Student: The target is an HPr family phosphocarrier protein from Lentisphaerota, and the binder is a nanobody.

Target: MASKTVTIQNPHGIHVRPAMLIVKATQGYSGTITVCRPGETEINLNSALALMALALRLGDTVTVCVNGPDEKQKCNEISELIASKFDFPDT

Starting design: QVQLVESGGGLVQAGGSLRLSCAASGITLSDVSVGWYRQAPGKERELVAGIVWVDGKRYYADSVKGRFTISRDNAKNTVYLQMNSLKPEDTAVYYCAALDEYLSLEAYWGQGTQVTVSS

In silico complex, binder last:
Amino acid sequence: MASKTVTIQNPHGIHVRPAMLIVKATQGYSGTITVCRPGETEINLNSALALMALALRLGDTVTVCVNGPDEKQKCNEISELIASKFDFPDT
Amino acid sequence: QVQLVESGGGLVQAGGSLRLSCAASGITLSDVSVGWYRQAPGKERELVAGIVWVDGKRYYADSVKGRFTISRDNAKNTVYLQMNSLKPEDTAVYYCAALDEYLSLEAYWGQGTQVTVSS
């Protein structure tokens, strides 16, 4: 198992578009990827709606856990994506 | 063509109840994640409640837990939001959304229904 804690950098947080992109990056991975806020229940990162339910805003922290093939590299990949500034049009 | 049509909004006094409906055509709601979002003037759109497609699990915003209930009637291809103990801060336009989180990665939105809670 690999884990990493990151801080949300997207000014508008993890709304529908970023959430869909993050979940897309988990497709095809044979292992398990979960996320949680500190002290809260983990969610499986296979649903953008479930990710949005965490209500992650700019400056919030979240922990990514990966268990499976090449888990350290996959954990770094997903963690960096979650902490990115998504380049999309306003609204 | 995917269409989502919200109904059931209106004006209600604080403490009252409303039930929102979202009827879908052109998409089968049991095959997608469904949710209710709201947007108050000058604020960002926020998730209120949702049902995840893959496991049927329901999620609620902290501000509405214990007061709102999302449900789905697959035979009518309709999702509902039961809103109880309404507060003025619940005033917003409420949107139904259908999210294909697996194949198309598309989000479909209704036109919105206004909910106004007076004190």
């Amino acid at each position: 198992m690999a884990s990493k804690t990151v801080t949300i950098q997207n000014p508008h947080g993890i709304h529908v578009r970023p959430a869909m992109l993050i979940v897309k990056a988990t497709q095809g991975y044979s292992g398990t990827i979960t996320v949680c806020r500190p002290g809260e229940t983990e969610i499986n990162l296979n649903s953008a709606l479930a990710l949005m339910a965490l209500a992650l805003r700019l400056g919030d922290t979240v922990t990514v856990c990966v268990n499976g093939p090449d888990e350290k590299q996959k954990c770094n990949e997903i963690s960096e994506l979650i902490a990115s500034k998504f380049d999309f049009p306003d609204t | 063509q995917v269409q989502l049509v919200e109904s059931g909004g209106g004006l209600v006094q604080a403490g009252g109840s409303l039930r929102l409906s979202c009827a879908a055509s052109g998409i089968t709601l049991s095959d997608v994640s469904v949710g209710w979002y709201r947007q108050a003037p000058g604020k960002e759109r926020e998730l209120v409640a949702g049902i995840v497609w893959v496991d049927g699990k329901r999620y609620y915003a902290d501000s509405v837990k214990g007061r709102f209930t999302i449900s789905r009637d697959n035979a009518k291809n309709t999702v509902y939001l039961q809103m109880n103990s309404l507060k003025p801060e619940d005033t917003a336009v409420y949107y139904c959304a259908a999210l294909d989180e697996y194949l198309s990665l598309e989000a479909y939105w209704g036109q919105g229904t206004q909910v106004t809670v007076s004190s």

How does it sit?

Tutor: All structures and outcomes here come from computation, with no affinity measured. Numbering runs sequentially along each chain. The binder's S33, Y37, L47, V52 and Y59 cover a mostly hydrophobic target patch formed by L49, A50, M52 and A53. In CDR3, E101 hydrogen bonds to the target's S47 and the backbone of A48 and L49, while L105 lies against the target's M20 and K24. Framework W109 meets the target's V16.

Student: With that as the baseline, what about V to T at position 54 and Y to W at position 59?

Tutor: This CDR2 mutant is computed to be unfavorable, with no reliable pose. V54 only grazes the target's N46, but Y59 rests on its A50 and A53, where a larger ring may fit poorly.

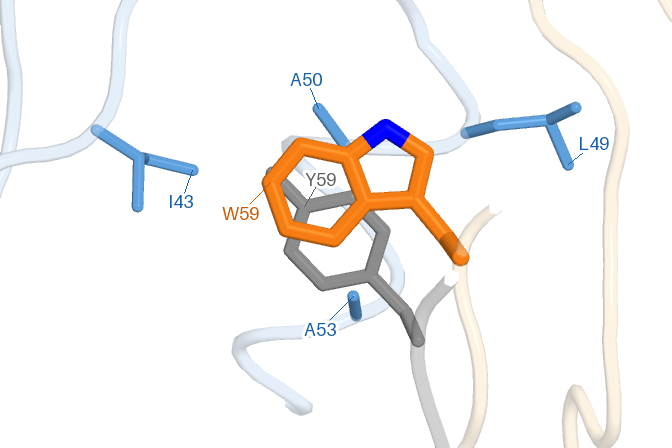
Y to W at position 59 near target A50 and A53, with the old side chain gray, the new orange and target residues blue. Here and below, any dashes link polar atoms that lie close in one sampled model; the text goes by what most predictions agree on, which may be fewer bonds.

Student: S to I at position 33, with V to M at position 52?

Tutor: The pair is computed to be strongly unfavorable, and the pose becomes uncertain. S33 in CDR1 and V52 in CDR2 both touch the target's L49, so larger replacements may crowd it.

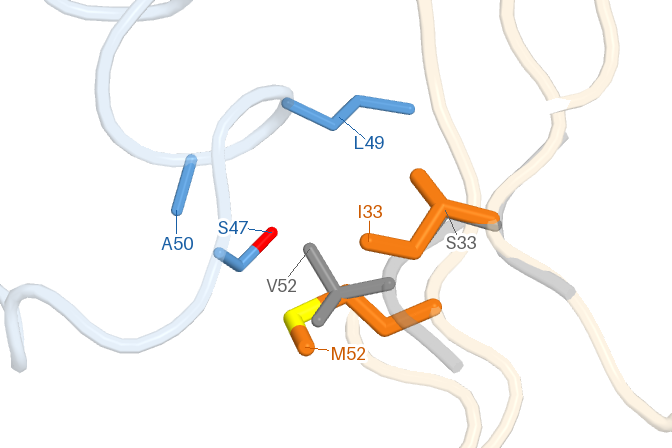
S to I at position 33 and V to M at position 52, overlaid on the baseline pose near target S47, L49 and A50.

Student: G to S at position 50, and L to Q at position 99?

Tutor: That is computed to be very unfavorable, without a dependable pose. G50 in CDR2 skims the target's L49, and L99 in CDR3 its M20 and M52. Polar groups may suit these greasy neighbors poorly.

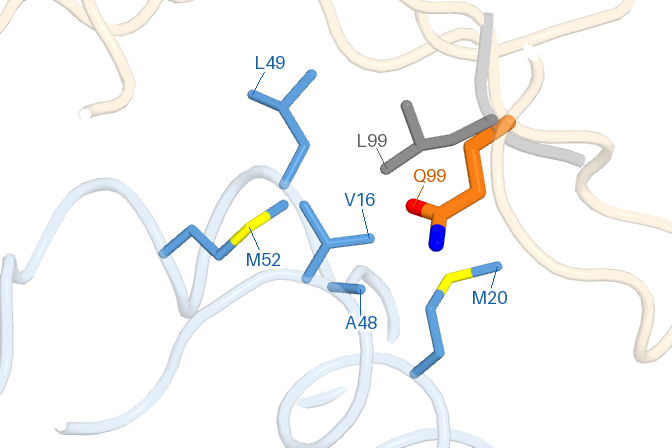
L to Q at position 99, overlaid on the baseline pose near target M20, L49 and M52.

Student: I to P at position 51, Y to T at position 59 and D to Q at position 100?

Tutor: These are computed to be strongly unfavorable, and no clear pose emerges. I51 and D100 hardly meet the target, but proline could distort the CDR2 strand, and threonine removes the ring covering the target's A50 and A53.

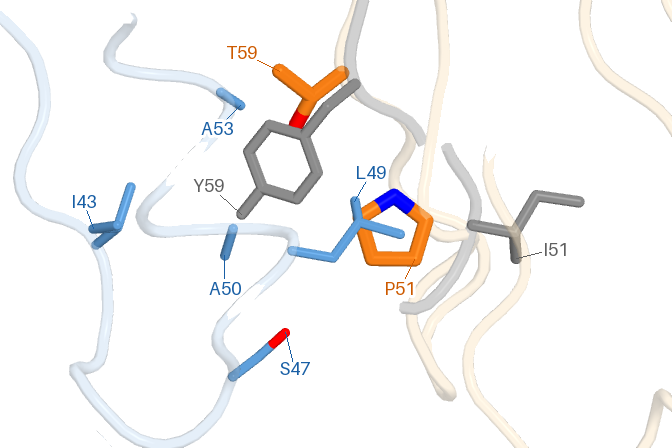
I to P at position 51 and Y to T at position 59, overlaid on the baseline pose near target L49, A50 and A53.

Student: In CDR3, Y to G at position 102 and E to L at position 106?

Tutor: The mutant is computed to be about neutral, so the baseline stays. Position 102 loses its backbone hydrogen bond to the target's Q27, and contacts of V52 and E101 thin out. A new bond from the binder's D55 to the target's N46 may compensate. Position 106 remains peripheral.

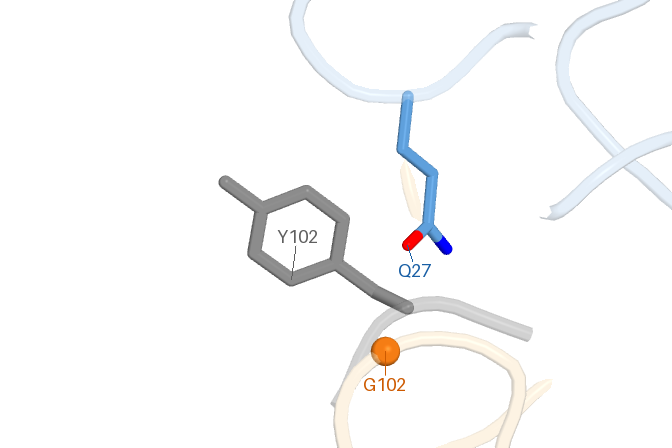
Y to G at position 102, near target Q27.

Student: G to R at position 35, Y to H at position 59 and A to F at position 107?

Tutor: Together they are computed to be very unfavorable, leaving the pose unresolved. G35 in CDR1 and A107 in CDR3 brush the target's L49 and V16, respectively. Arginine may lack room, and histidine offers the target's alanines a smaller, more polar ring.

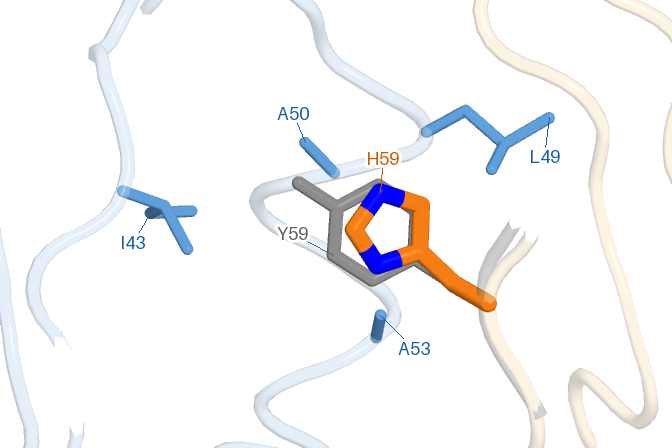
Y to H at position 59, overlaid on the baseline pose near target A50 and A53.

Student: E to H at position 101, with L to Y at position 105?

Tutor: This is computed to be strongly unfavorable, with no trustworthy pose. Both CDR3 contacts change at once. Histidine probably cannot replace the carboxylate as a hydrogen bond acceptor at the target's S47, A48 and L49.

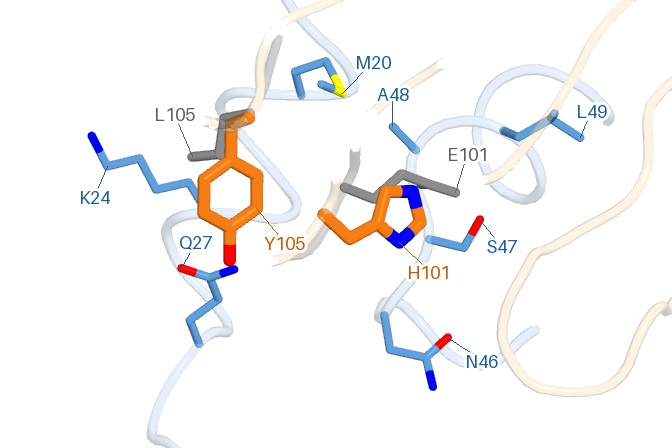
E to H at position 101 and L to Y at position 105, overlaid on the baseline pose near target M20, K24 and S47.

Student: S to R at position 33, and D to A at position 100?

Tutor: They are computed to be very unfavorable, and placement is uncertain. D100 scarcely reaches the target's M20, so a long, charged arginine beside the target's L49 seems the likelier cause.

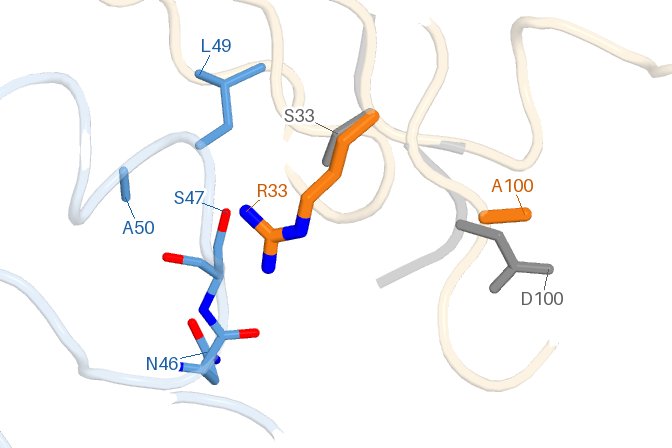
S to R at position 33 and D to A at position 100, overlaid on the baseline pose near target S47 and L49.

Student: W to V at position 53, D to E at position 100 and Y to L at position 102?

Tutor: This mutant is computed to be favorable and becomes the baseline. Position 53 in CDR2 stays off the target, position 100 stays marginal, and L102 keeps the backbone bond to the target's Q27. The binder's L99 now reaches the target's V16, which may help, though no single mutation can be credited.

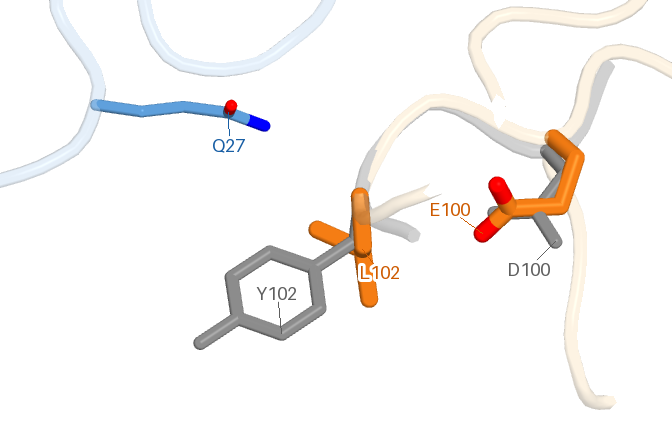
D to E at position 100 and Y to L at position 102, with target Q27.

Student: G to P at position 35, Y to W at position 59 and L to D at position 99?

Tutor: The set is computed to be strongly unfavorable and lacks a credible pose. Aspartate puts charge where L99 meets the target's V16 and M20, proline may strain the strand, and tryptophan again displaces Y59.

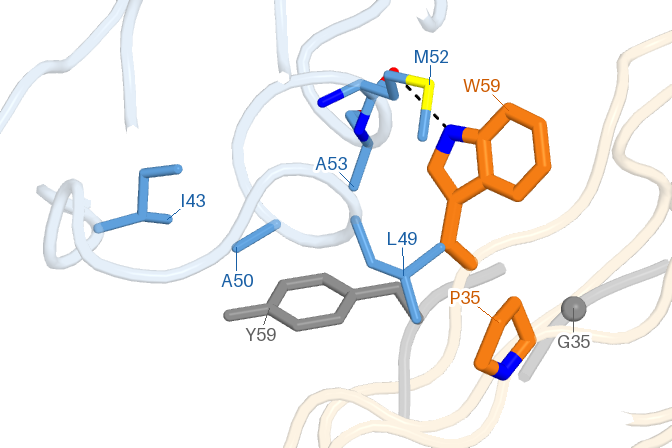
G to P at position 35 and Y to W at position 59, near target L49, A50 and A53.

Student: S to T at position 104, with L to Y at position 105?

Tutor: These are computed to be favorable, and both enter the baseline. Position 104 makes no lasting contact. L105 lies on the target's M20 and K24, whereas Y105 spreads over V23, K24 and Q27, plausibly a better fit for a broad ring. The binder's Y37 also takes over the target's V16 from L99. This points to histidine as the problem in the earlier mutant containing Y105.

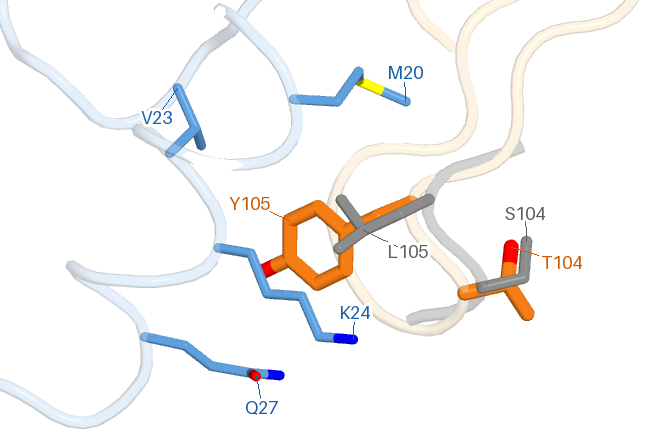
S to T at position 104 and L to Y at position 105, near target M20, V23, K24 and Q27.

Student: Y to W at position 105, and A to L at position 107?

Tutor: The result is computed to be essentially neutral, so the baseline holds. W105 adds the target's M20 and a hydrogen bond to Q27, and L107 settles against V16, R17 and M20. However, the binder's Y37 and W109 lose that V16, and its E44 nears the target's like-charged D90, perhaps cancelling the gains.

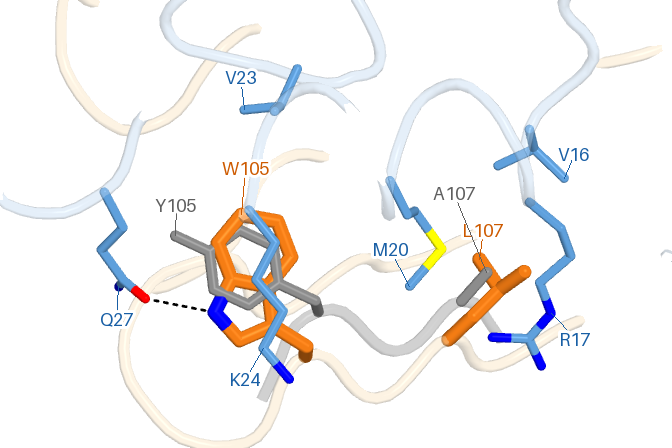
Y to W at position 105 and A to L at position 107, near target V16, R17, M20 and Q27.

Student: I to V at position 51, with E to T at position 101?

Tutor: That is computed to be very unfavorable, with no settled pose. The mutation at 51 is conservative, but threonine is uncharged and probably too short for E101's bonds to the target's S47, A48 and L49.

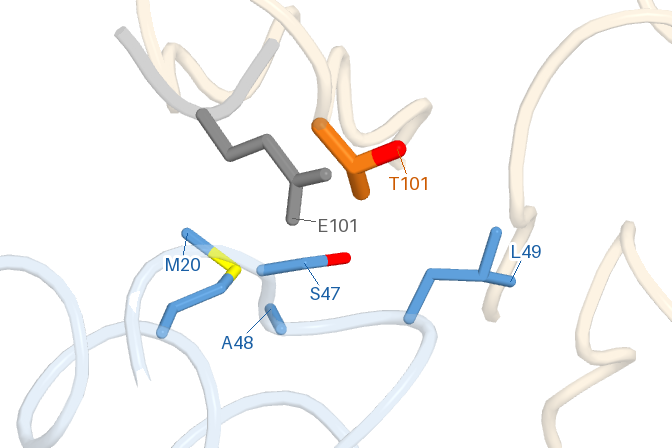
E to T at position 101, near target S47, A48 and L49.

Student: R to I at position 58, and L to R at position 102?

Tutor: The pair is computed to be favorable and joins the baseline. Position 58 in CDR2 has no stable target contact either way, and R102 keeps the same backbone bond to the target's Q27. The contacts leave the gain unexplained.

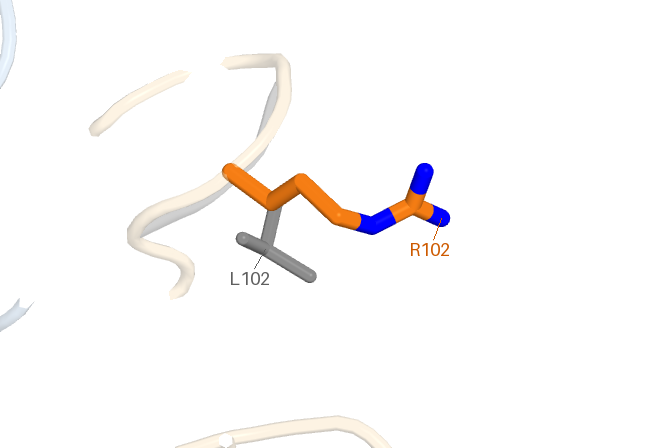
L to R at position 102, with no target residue close enough to draw.

Student: S to I at position 33, with Y to M at position 105?

Tutor: This is computed to be strongly unfavorable, and the pose is doubtful. Isoleucine may again crowd the target's L49, while methionine gives up the ring lying on its V23, K24 and Q27.

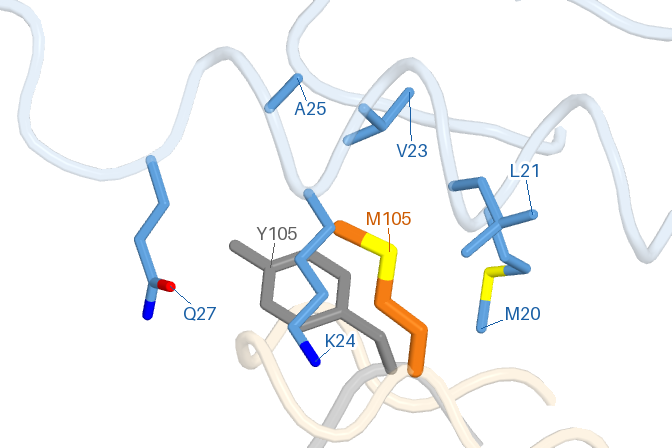
Y to M at position 105, overlaid on the baseline pose near target V23, K24 and Q27.

Student: E to L at position 100, and E to Y at position 101?

Tutor: The mutant is computed to be very unfavorable and has no convincing pose. E100 only skirts the target's M20, so losing E101's hydrogen bonds is the likelier explanation.

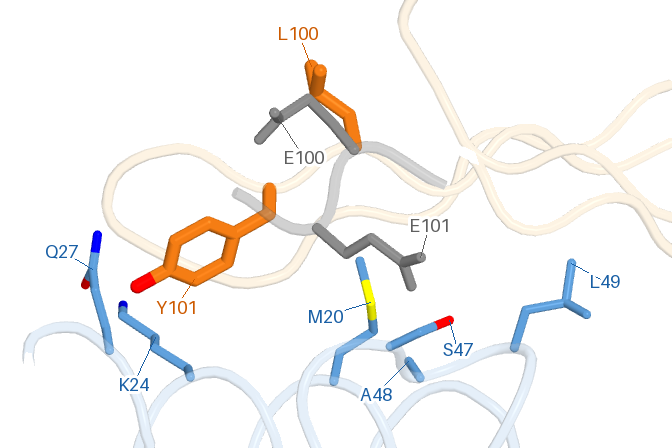
E to L at position 100 and E to Y at position 101, overlaid on the baseline pose near target M20, S47 and L49.

Student: S to D at position 33, E to N at position 100 and Y to D at position 105?

Tutor: These are computed to be strongly unfavorable, although a pose survives. D33 bonds to the target's S47, while E101 loses its bonds to S47 and L49, suggesting competition. N100 drifts off the target, and D105 only grazes its M20 and K24, abandoning the ring's packing.

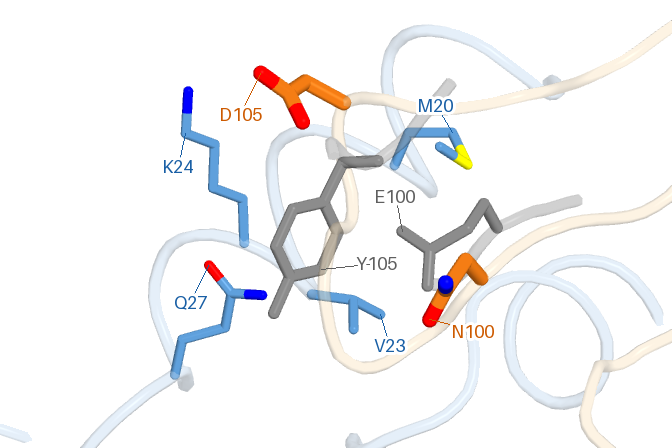
E to N at position 100 and Y to D at position 105, near target M20, V23, K24 and Q27.

Student: S to H at position 33, G to E at position 50 and L to R at position 99?

Tutor: The combination is computed to be very unfavorable, with no reliable placement. All three positions border the target's L49, which probably tolerates their added bulk and charge poorly.

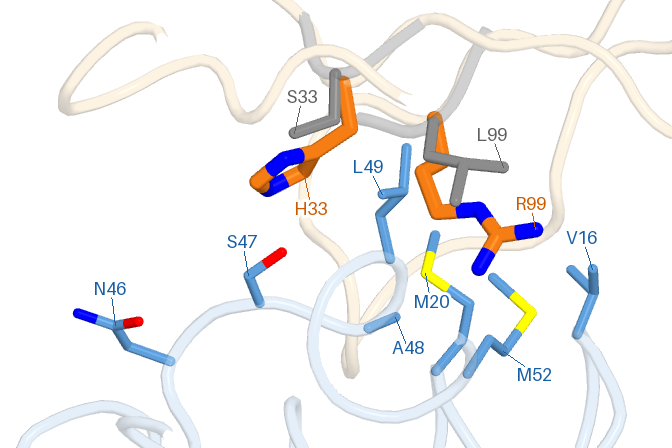
S to H at position 33 and L to R at position 99, overlaid on the baseline pose near target M20, S47 and L49.

Student: Which design comes out best overall?

Tutor: The one carrying V53, I58, E100, R102, T104 and Y105. Its predicted interface is confident and far better than the start's.

Final design: QVQLVESGGGLVQAGGSLRLSCAASGITLSDVSVGWYRQAPGKERELVAGIVVVDGKIYYADSVKGRFTISRDNAKNTVYLQMNSLKPEDTAVYYCAALEERLTYEAYWGQGTQVTVSS

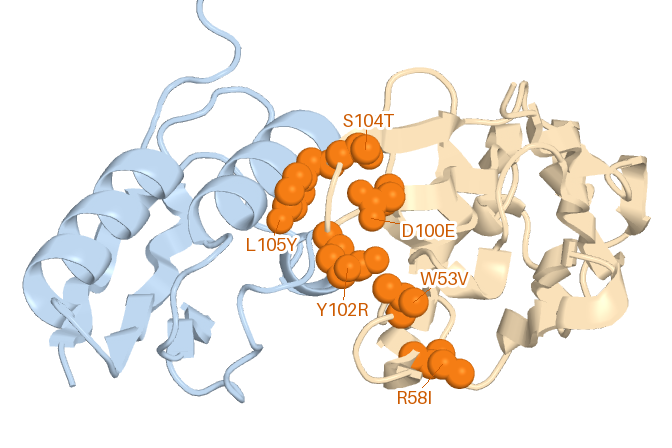
The final complex, with the target pale blue, the binder pale orange and side chains that differ from the start as orange spheres.

Student: What does this target want from a binder?

Tutor: The predictions favor glutamate at binder position 101, bonding to the target's S47, A48 and L49, and an aromatic ring at 105 over its V23, K24 and Q27. They favor small S33, G35 and G50 around the target's L49, with Y37, L47, V52, Y59 and L99 supplying hydrophobic cover across that patch and W109 meeting the target's V16. Position 102 contacts through its backbone and accepts varied side chains. Since the mutations come in groups, individual preferences are inferences, but the predictions argue against replacing E101 or Y59, putting bulk or charge beside the target's L49, or making position 99 polar.